Engineer: The surface this nanobody covers on its target, a PadR family transcriptional regulator from Actinomycetota, spans two strands, the loop between them and parts of nearby helices.

The target sequence is: MPTSDRTAQLRKGVLELAILAVLDRDECYSIEIIDRLGEHPALTATPGTVYPLLARLDKAEKVATRWAEAPGGPPRKYYRLTDEGRAALAEGSTAWTALSGAMHHILHLEGTE

The starting binder, numbered sequentially and not by an antibody scheme, is: EVQLVESGGGLVQPGGSLTLSCAASGFTFSTAPLAWYRQAPGKKRELVAGIFEGDETNYMDSVKGRFTISRDNAKNSVYLQMNSLRAEDTAVYYCARLVYPDGSSYAIDVSWGQGTLVTVSS

The two are predicted to dock like this:
């Protein structure tokens, strides 16, 4: 398999957490979320990947939506974290720290602590 | 088929009140984003008020405190209560149903009613 496919597989497991982290900084509309993830090439994602995750987070009440005026068109839907979303971010961050530390150790990566 | 039928427009004096109603059918009403738009002569159609999931509302600045959007899920109806009407509120008012795909921030479609005329004149 191409190297980009392995990156996509690893990224798939953490994108939901990354979306929560992006929204912890500011409320965002969907393309802004994609743009913010793309600031980190390993987290680059498409609407086809991000929109279903946002829909799942919304259904689970981890994000909420707000509508604001948009130039020349219908209101733009913005996403923000709920209290449930903030809790999920904290829990996911703790789990990620534990997992990433273990993987650094197993993979013999320098600087792991 | 989506249908939106507005009623309640008419002639009213400045400072007066009107309630607009919109009966809706052809879609799942209780979770649908709904809005009132208006179009004054010579102007572009503009959002007046929207009501969204969880009954979150927003309003254009010039109508805040004067207009109230609400809905009744049992009657599949959305309302616009307009108080303290001004001459600049004169317009055709349109009920609209907005469609946002899951996870998208952008509407892909707007269904419009036929419109109801509100004239505010001394």
């Amino acid at each position: 398999m191409p190297t980009s496919d392995r990156t996509a597989q690893l990224r798939k497991g953490v994108l939901e957490l990354a979306i929560l982290a992006v929204l912890d900084r500011d409320e965002c509309y969907s393309i802004e979320i994609i743009d913010r993830l793309g600031e980190h090439p390993a987290l680059t994602a498409t609407p086809g990947t991000v929109y279903p995750l946002l829909a799942r987070l919304d259904k689970a009440e981890k994000v909420a939506t707000r509508w604001a005026e948009a130039p020349g068109g219908p209101p733009r839907k913005y996403y923000r974290l709920t209290d449930e979303g903030r809790a999920a971010l904290a829990e996911g961050s703790t789990a990620w720290t534990a997992l990433s530390g273990a993987m650094h150790h197993i993979l013999h990566l320098e600087g792991t602590e | 088929e989506v249908q939106l039928v507005e009623s309640g427009g008419g002639l009213v004096q400045p400072g007066g009140s009107l309630t607009l109603s919109c009966a809706a059918s052809g879609f799942t009403f209780s979770t649908a984003p709904l809005a009132w738009y208006r179009q004054a002569p010579g102007k572009k159609r503009e959002l007046v008020a929207g009501i969204f999931e969880g009954d979150e509302t927003n309003y254009m600045d010039s109508v805040k405190g004067r207009f109230t959007i609400s809905r009744d899920n049992a009657k599949n109806s959305v309302y616009l209560q307009m108080n303290s009407l001004r001459a600049e509120d004169t317009a055709v008012y349109y009920c609209a149903r907005l469609v946002y795909p899951d996870g998208s921030s952008y509407a892909i479609d707007v269904s419009w009613g036929q419109g109801t005329l509100v004239t505010v004149s001394s």

Analyst: All the structures and binding outcomes here are computational predictions, and none comes from an assay.

Engineer: Is binding lost with N58L, in the binder's CDR2?

Analyst: No, predicted binding improves, and this mutant becomes the current lead. Asparagine hydrogen-bonds to the backbone of target W67. Leucine gives that up to rest against target A68, E69 and P75, suggesting that nonpolar contact is worth more here.

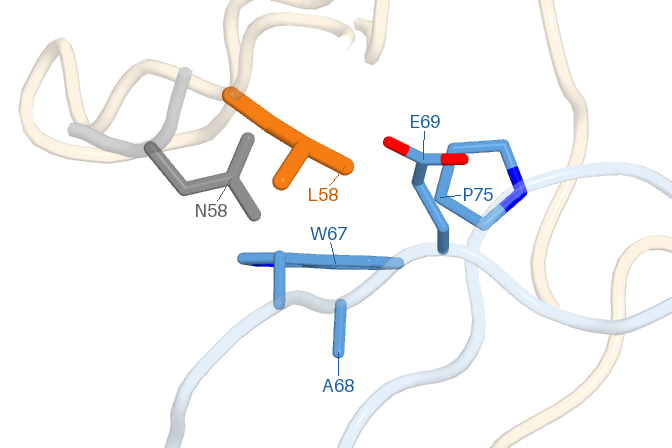
N58L beside target W67, A68, E69 and P75, with the old side chain gray, the new one orange and target residues blue. The close-ups each come from a single predicted structure, whose polar contacts are dashed; only those that persist from model to model count as bonds in the text.

Engineer: Do Y100Q and A107G together, in CDR3, hurt or help?

Analyst: They hurt predicted binding badly. In the current lead, Y100 lies against target W67 and P75 and hydrogen-bonds to the P75 backbone, while binder A107 touches target P74. The mutant cannot be placed reliably. Lost nonpolar surface may be why, but the swaps' effects can't be separated.

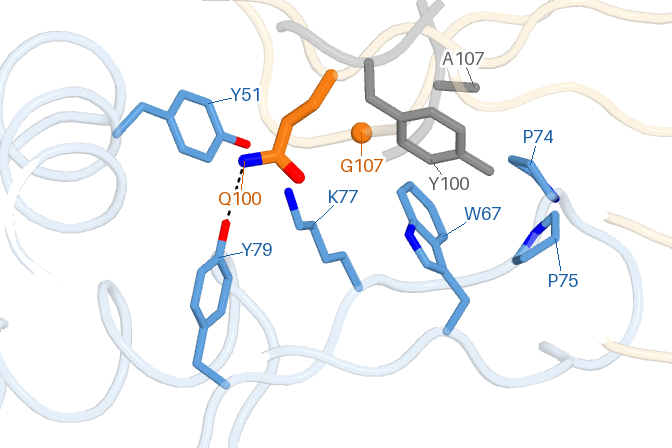
Y100Q and A107G with target W67, P74 and P75.

Engineer: Which binds more tightly, the CDR3 mutant S105D or the current lead?

Analyst: The current lead, by prediction. Its serine nestles against target Y29, S30 and K77, hydrogen-bonding with S30 and K77. Aspartate keeps only part of that network, and binder G103 loses its backbone bond to target Y79. The site seems to suit a small, neutral side chain.

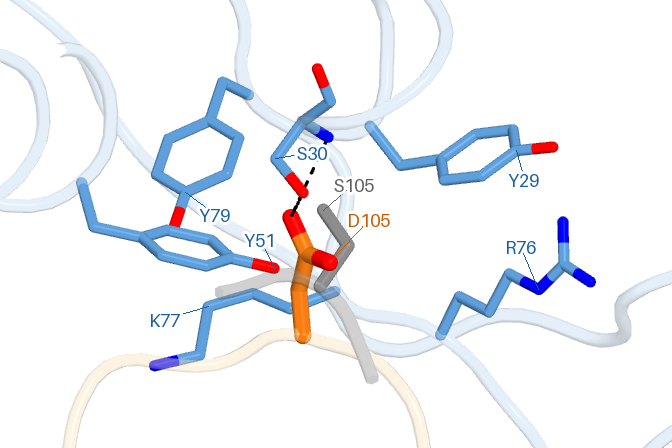
S105D with target Y29, S30, K77 and Y79.

Engineer: Would a mutant with L98V and S105M, both in CDR3, lose grip?

Analyst: Yes, its modelled grip loosens sharply. Binder position 98 shifts its contact from target P75 to P74. Methionine keeps the backbone pairing with target K77 and reaches W67, but loses serine's bonds to target S30. That loss may matter, though this pair doesn't isolate it.

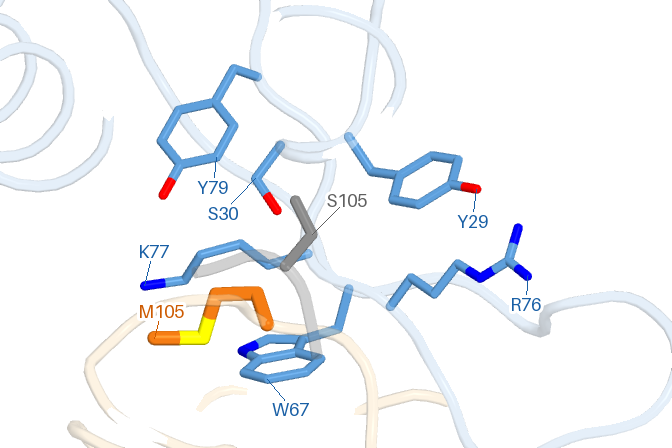
S105M with target S30, W67 and K77.

Engineer: Should we expect improvement from D102E with S104G, in CDR3?

Analyst: Yes, improvement is expected, and both swaps join the current lead. Aspartate only grazes target Y51 and A55, whereas the longer glutamate settles against A55. Glycine trades serine's contact with target Y51 for a backbone hydrogen bond to target Y79, and binder P101 now meets that Y51. Either swap could be responsible.

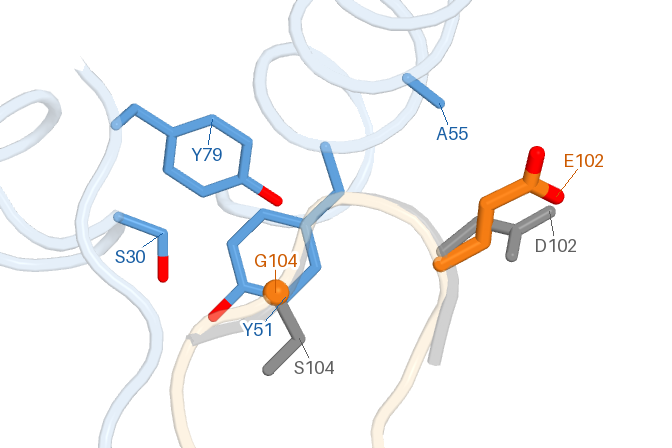
D102E and S104G with target Y51, A55 and Y79.

Engineer: After F52I, in CDR2, how well does it bind?

Analyst: Much less well, the predictions say. Phenylalanine spans target W67 and P75, while isoleucine reaches only W67. Binder E56 also loses a hydrogen bond to the target's W67 backbone, and binder L58 leaves target A68 and E69. The ring may help seat all of CDR2.

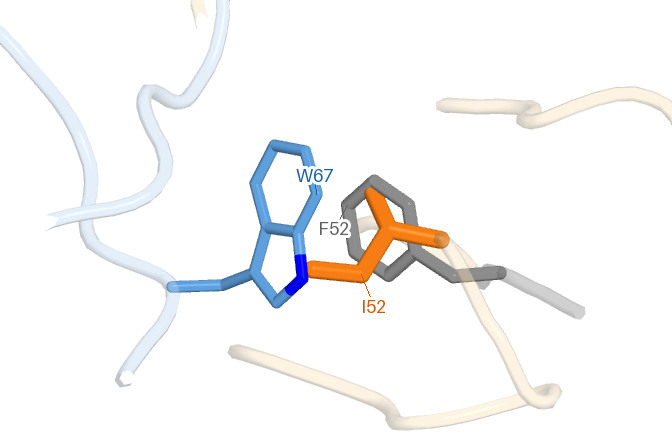
F52I beside target W67, with the old binder laid onto the new pose.

Engineer: Is binding lost with Y100V plus A107M?

Analyst: Yes, predicted binding declines steeply. Methionine touches target P74 just as alanine does. Valine still meets target W67 but loses both the contact and the hydrogen bond with target P75. Its short reach is a plausible cause, although methionine may contribute.

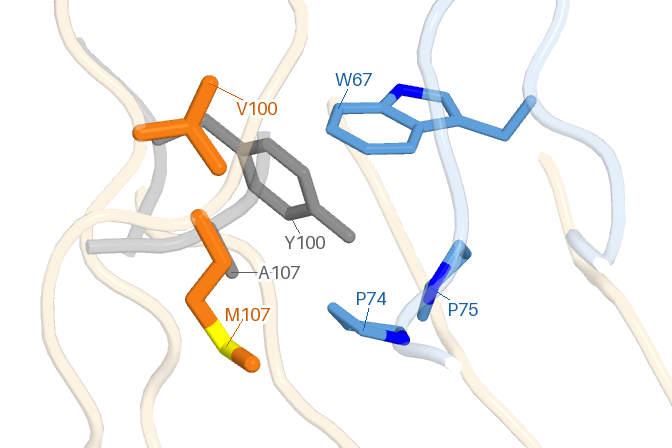
Y100V and A107M with target W67, P74 and P75.

Engineer: Does pairing S105D with its neighbour Y106D hurt or help?

Analyst: It hurts computed binding greatly. Binder Y106 lies against target Y29, I31 and R76, and aspartate replaces that with a salt bridge to R76. Binder D105 loses serine's hydrogen bonds to target K77, and CDR3 lets go of target Y51 and A55. The bridge apparently can't offset those losses.

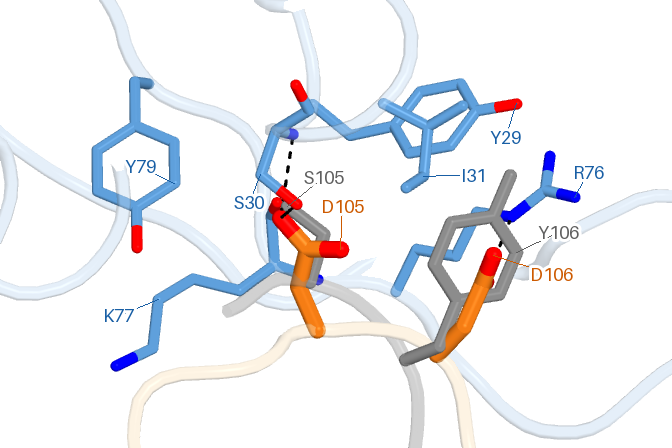
S105D and Y106D with target Y29, S30, I31, R76 and K77.

Engineer: Compare L98V alone with the current lead: which binds more tightly?

Analyst: Neither; they look equivalent in the predictions, so leucine stays. It only skims target P74 and P75, while valine rests on P74. This tolerance suggests that S105M is the costlier half of their earlier pairing, though the background differs.

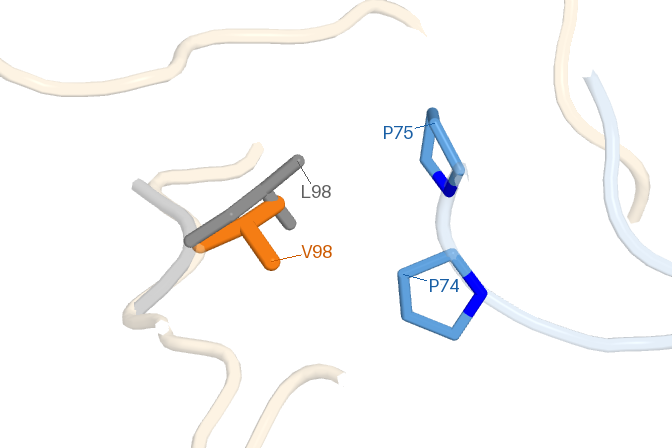
L98V with target P74 and P75.

Engineer: If S105M and Y106D were combined, would the binder lose grip?

Analyst: Yes, its grip is predicted to loosen. Methionine abandons serine's network around target S30 and K77 and leans on target Y51. Aspartate again bridges to target R76 in place of tyrosine's broader contact, while binder P101 and E102 lose their hold on the target helix.

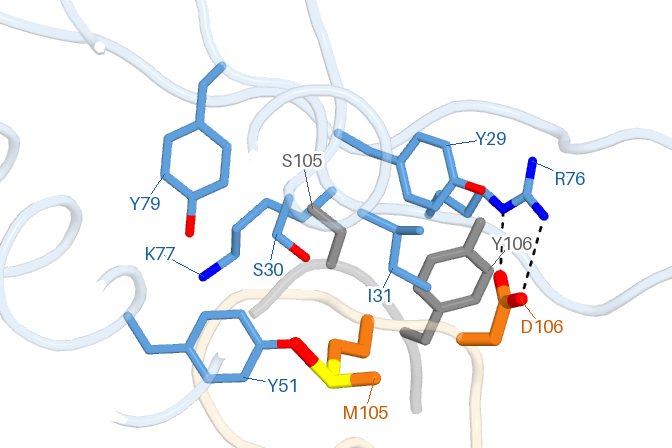
S105M and Y106D with target S30, Y51, R76 and K77.

Engineer: If we introduced G103R and S105R in CDR3, should the binder improve?

Analyst: No, expect a large decline. Glycine's backbone bond to target Y79 and serine's whole network disappear. The binder shifts, with its R103 against target G48 and its R105 just brushing target P47. These long, charged side chains probably don't fit the original arrangement together.

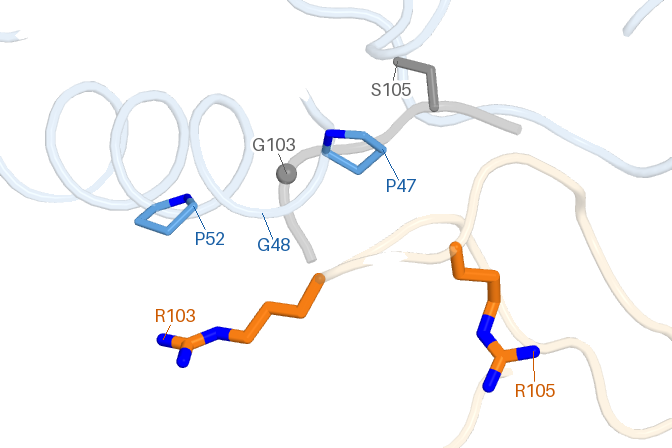
G103R and S105R near target P47 and G48, with the old binder laid onto the new pose.

Engineer: How well does it bind after Y100L and E102V?

Analyst: Probably far less well, as predicted, and no dependable bound structure emerges. The current lead uses Y100 against target W67 and P75, and its E102 against target A55. Leucine lacks tyrosine's ring and hydroxyl, but there are no new contacts to show which swap matters.

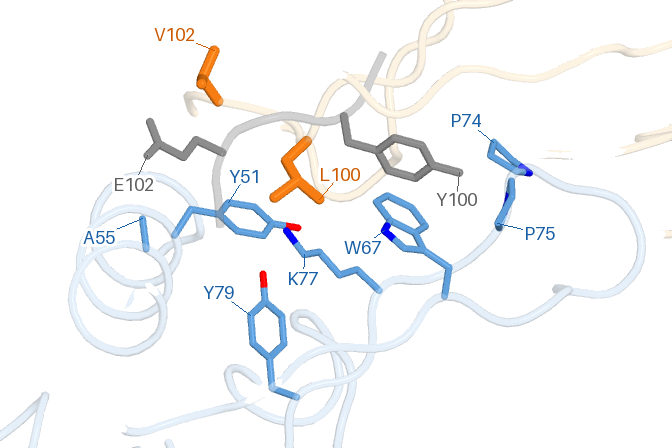
Y100L and E102V with target A55, W67 and P75.

Engineer: Is binding lost with P101Y and G103R, in the same loop?

Analyst: Yes, modelled binding declines. Tyrosine keeps proline's contact with target Y51 and adds P47, but arginine loses glycine's bond to target Y79 and scarcely reaches K77. Binder S105 also loses its backbone bond to target S30, so the added bulk may unsettle the loop.

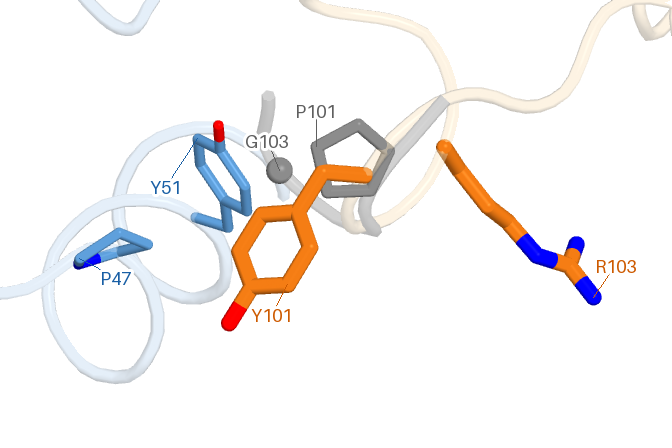
P101Y and G103R near target P47 and Y51, with the old binder laid onto the new pose.

Engineer: Does Y100R alone hurt or help?

Analyst: It hurts severely in the prediction, leaving the binder's placement uncertain. This isolates position 100, and every mutant replacing that tyrosine fares far worse. The likely reason is its fit against target W67 and P75, together with its hydrogen bond to the P75 backbone.

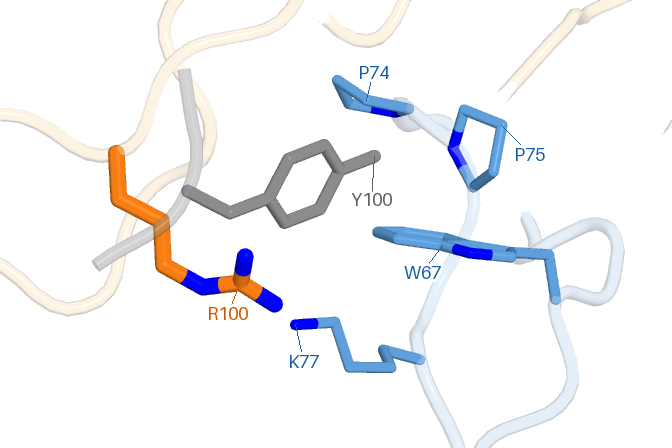
Y100R near target W67 and P75, with the mutant laid onto the earlier design's pose.

Engineer: Which binds more tightly, G104A or the current lead?

Analyst: Neither; predicted binding is about equal, and glycine stays. Alanine exchanges the backbone bond to target Y79 for contact with target Y51, which binder P101 then loses. Those changes seem to balance.

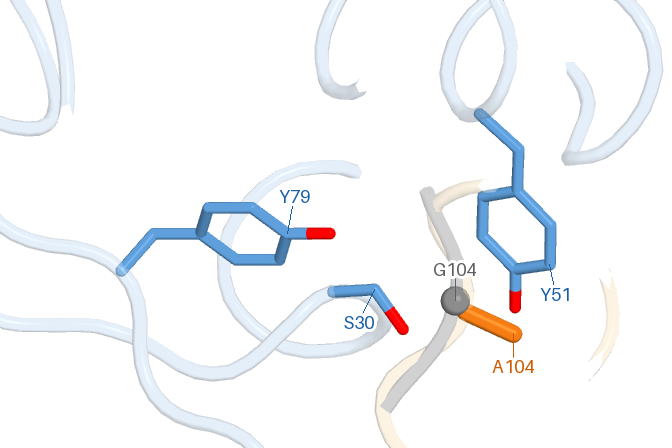
G104A with target S30, Y51 and Y79.

Engineer: Would a Y106E mutant lose grip?

Analyst: No, its predicted grip tightens, making it the current lead. Glutamate gives up tyrosine's contact with target I31, keeps Y29 and forms a salt bridge with R76. Aspartate makes that bridge without touching target Y29, so the extra length may help. However, Y106D appears only alongside swaps at binder S105, which clouds the comparison.

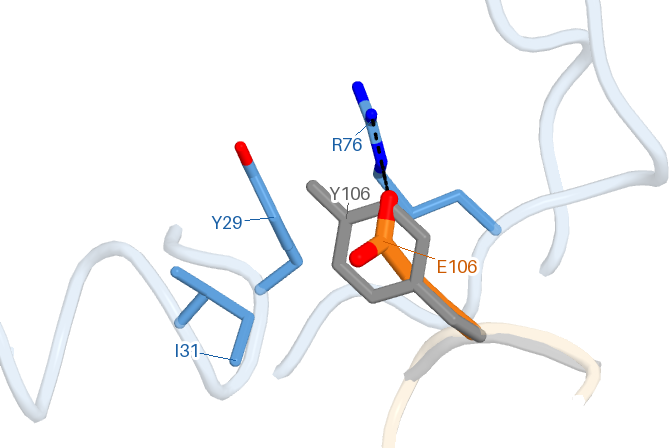
Y106E with target Y29, I31 and R76.

Engineer: Which design is best overall?

Analyst: The one carrying N58L, D102E, S104G and Y106E. It is predicted to bind far better than the start, with a confidently modelled interface.

Its sequence is: EVQLVESGGGLVQPGGSLTLSCAASGFTFSTAPLAWYRQAPGKKRELVAGIFEGDETLYMDSVKGRFTISRDNAKNSVYLQMNSLRAEDTAVYYCARLVYPEGGSEAIDVSWGQGTLVTVSS

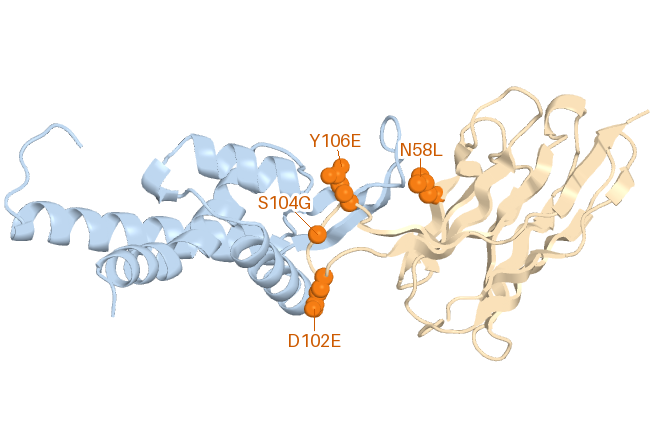
The final complex, with the target pale blue, the binder pale orange and side chains that differ from the start as orange spheres.

Engineer: So what does this target want from a binder?

Analyst: The predictions favor aromatic rings at binder 52 and 100 against target W67 and P75, with leucine at binder 58 alongside. In CDR3 they favor serine at 105 for hydrogen bonds to target S30 and K77, and glutamate at binder 106 facing target R76. Glutamate at binder 102 and glycine at 104 are favored as a pair, with alanine tolerated at 104 and valine at 98.

They argue against removing either ring or putting a larger or charged residue at binder 105. Keeping binder G103 beside target Y79 also looks prudent, though the evidence there comes only from paired swaps.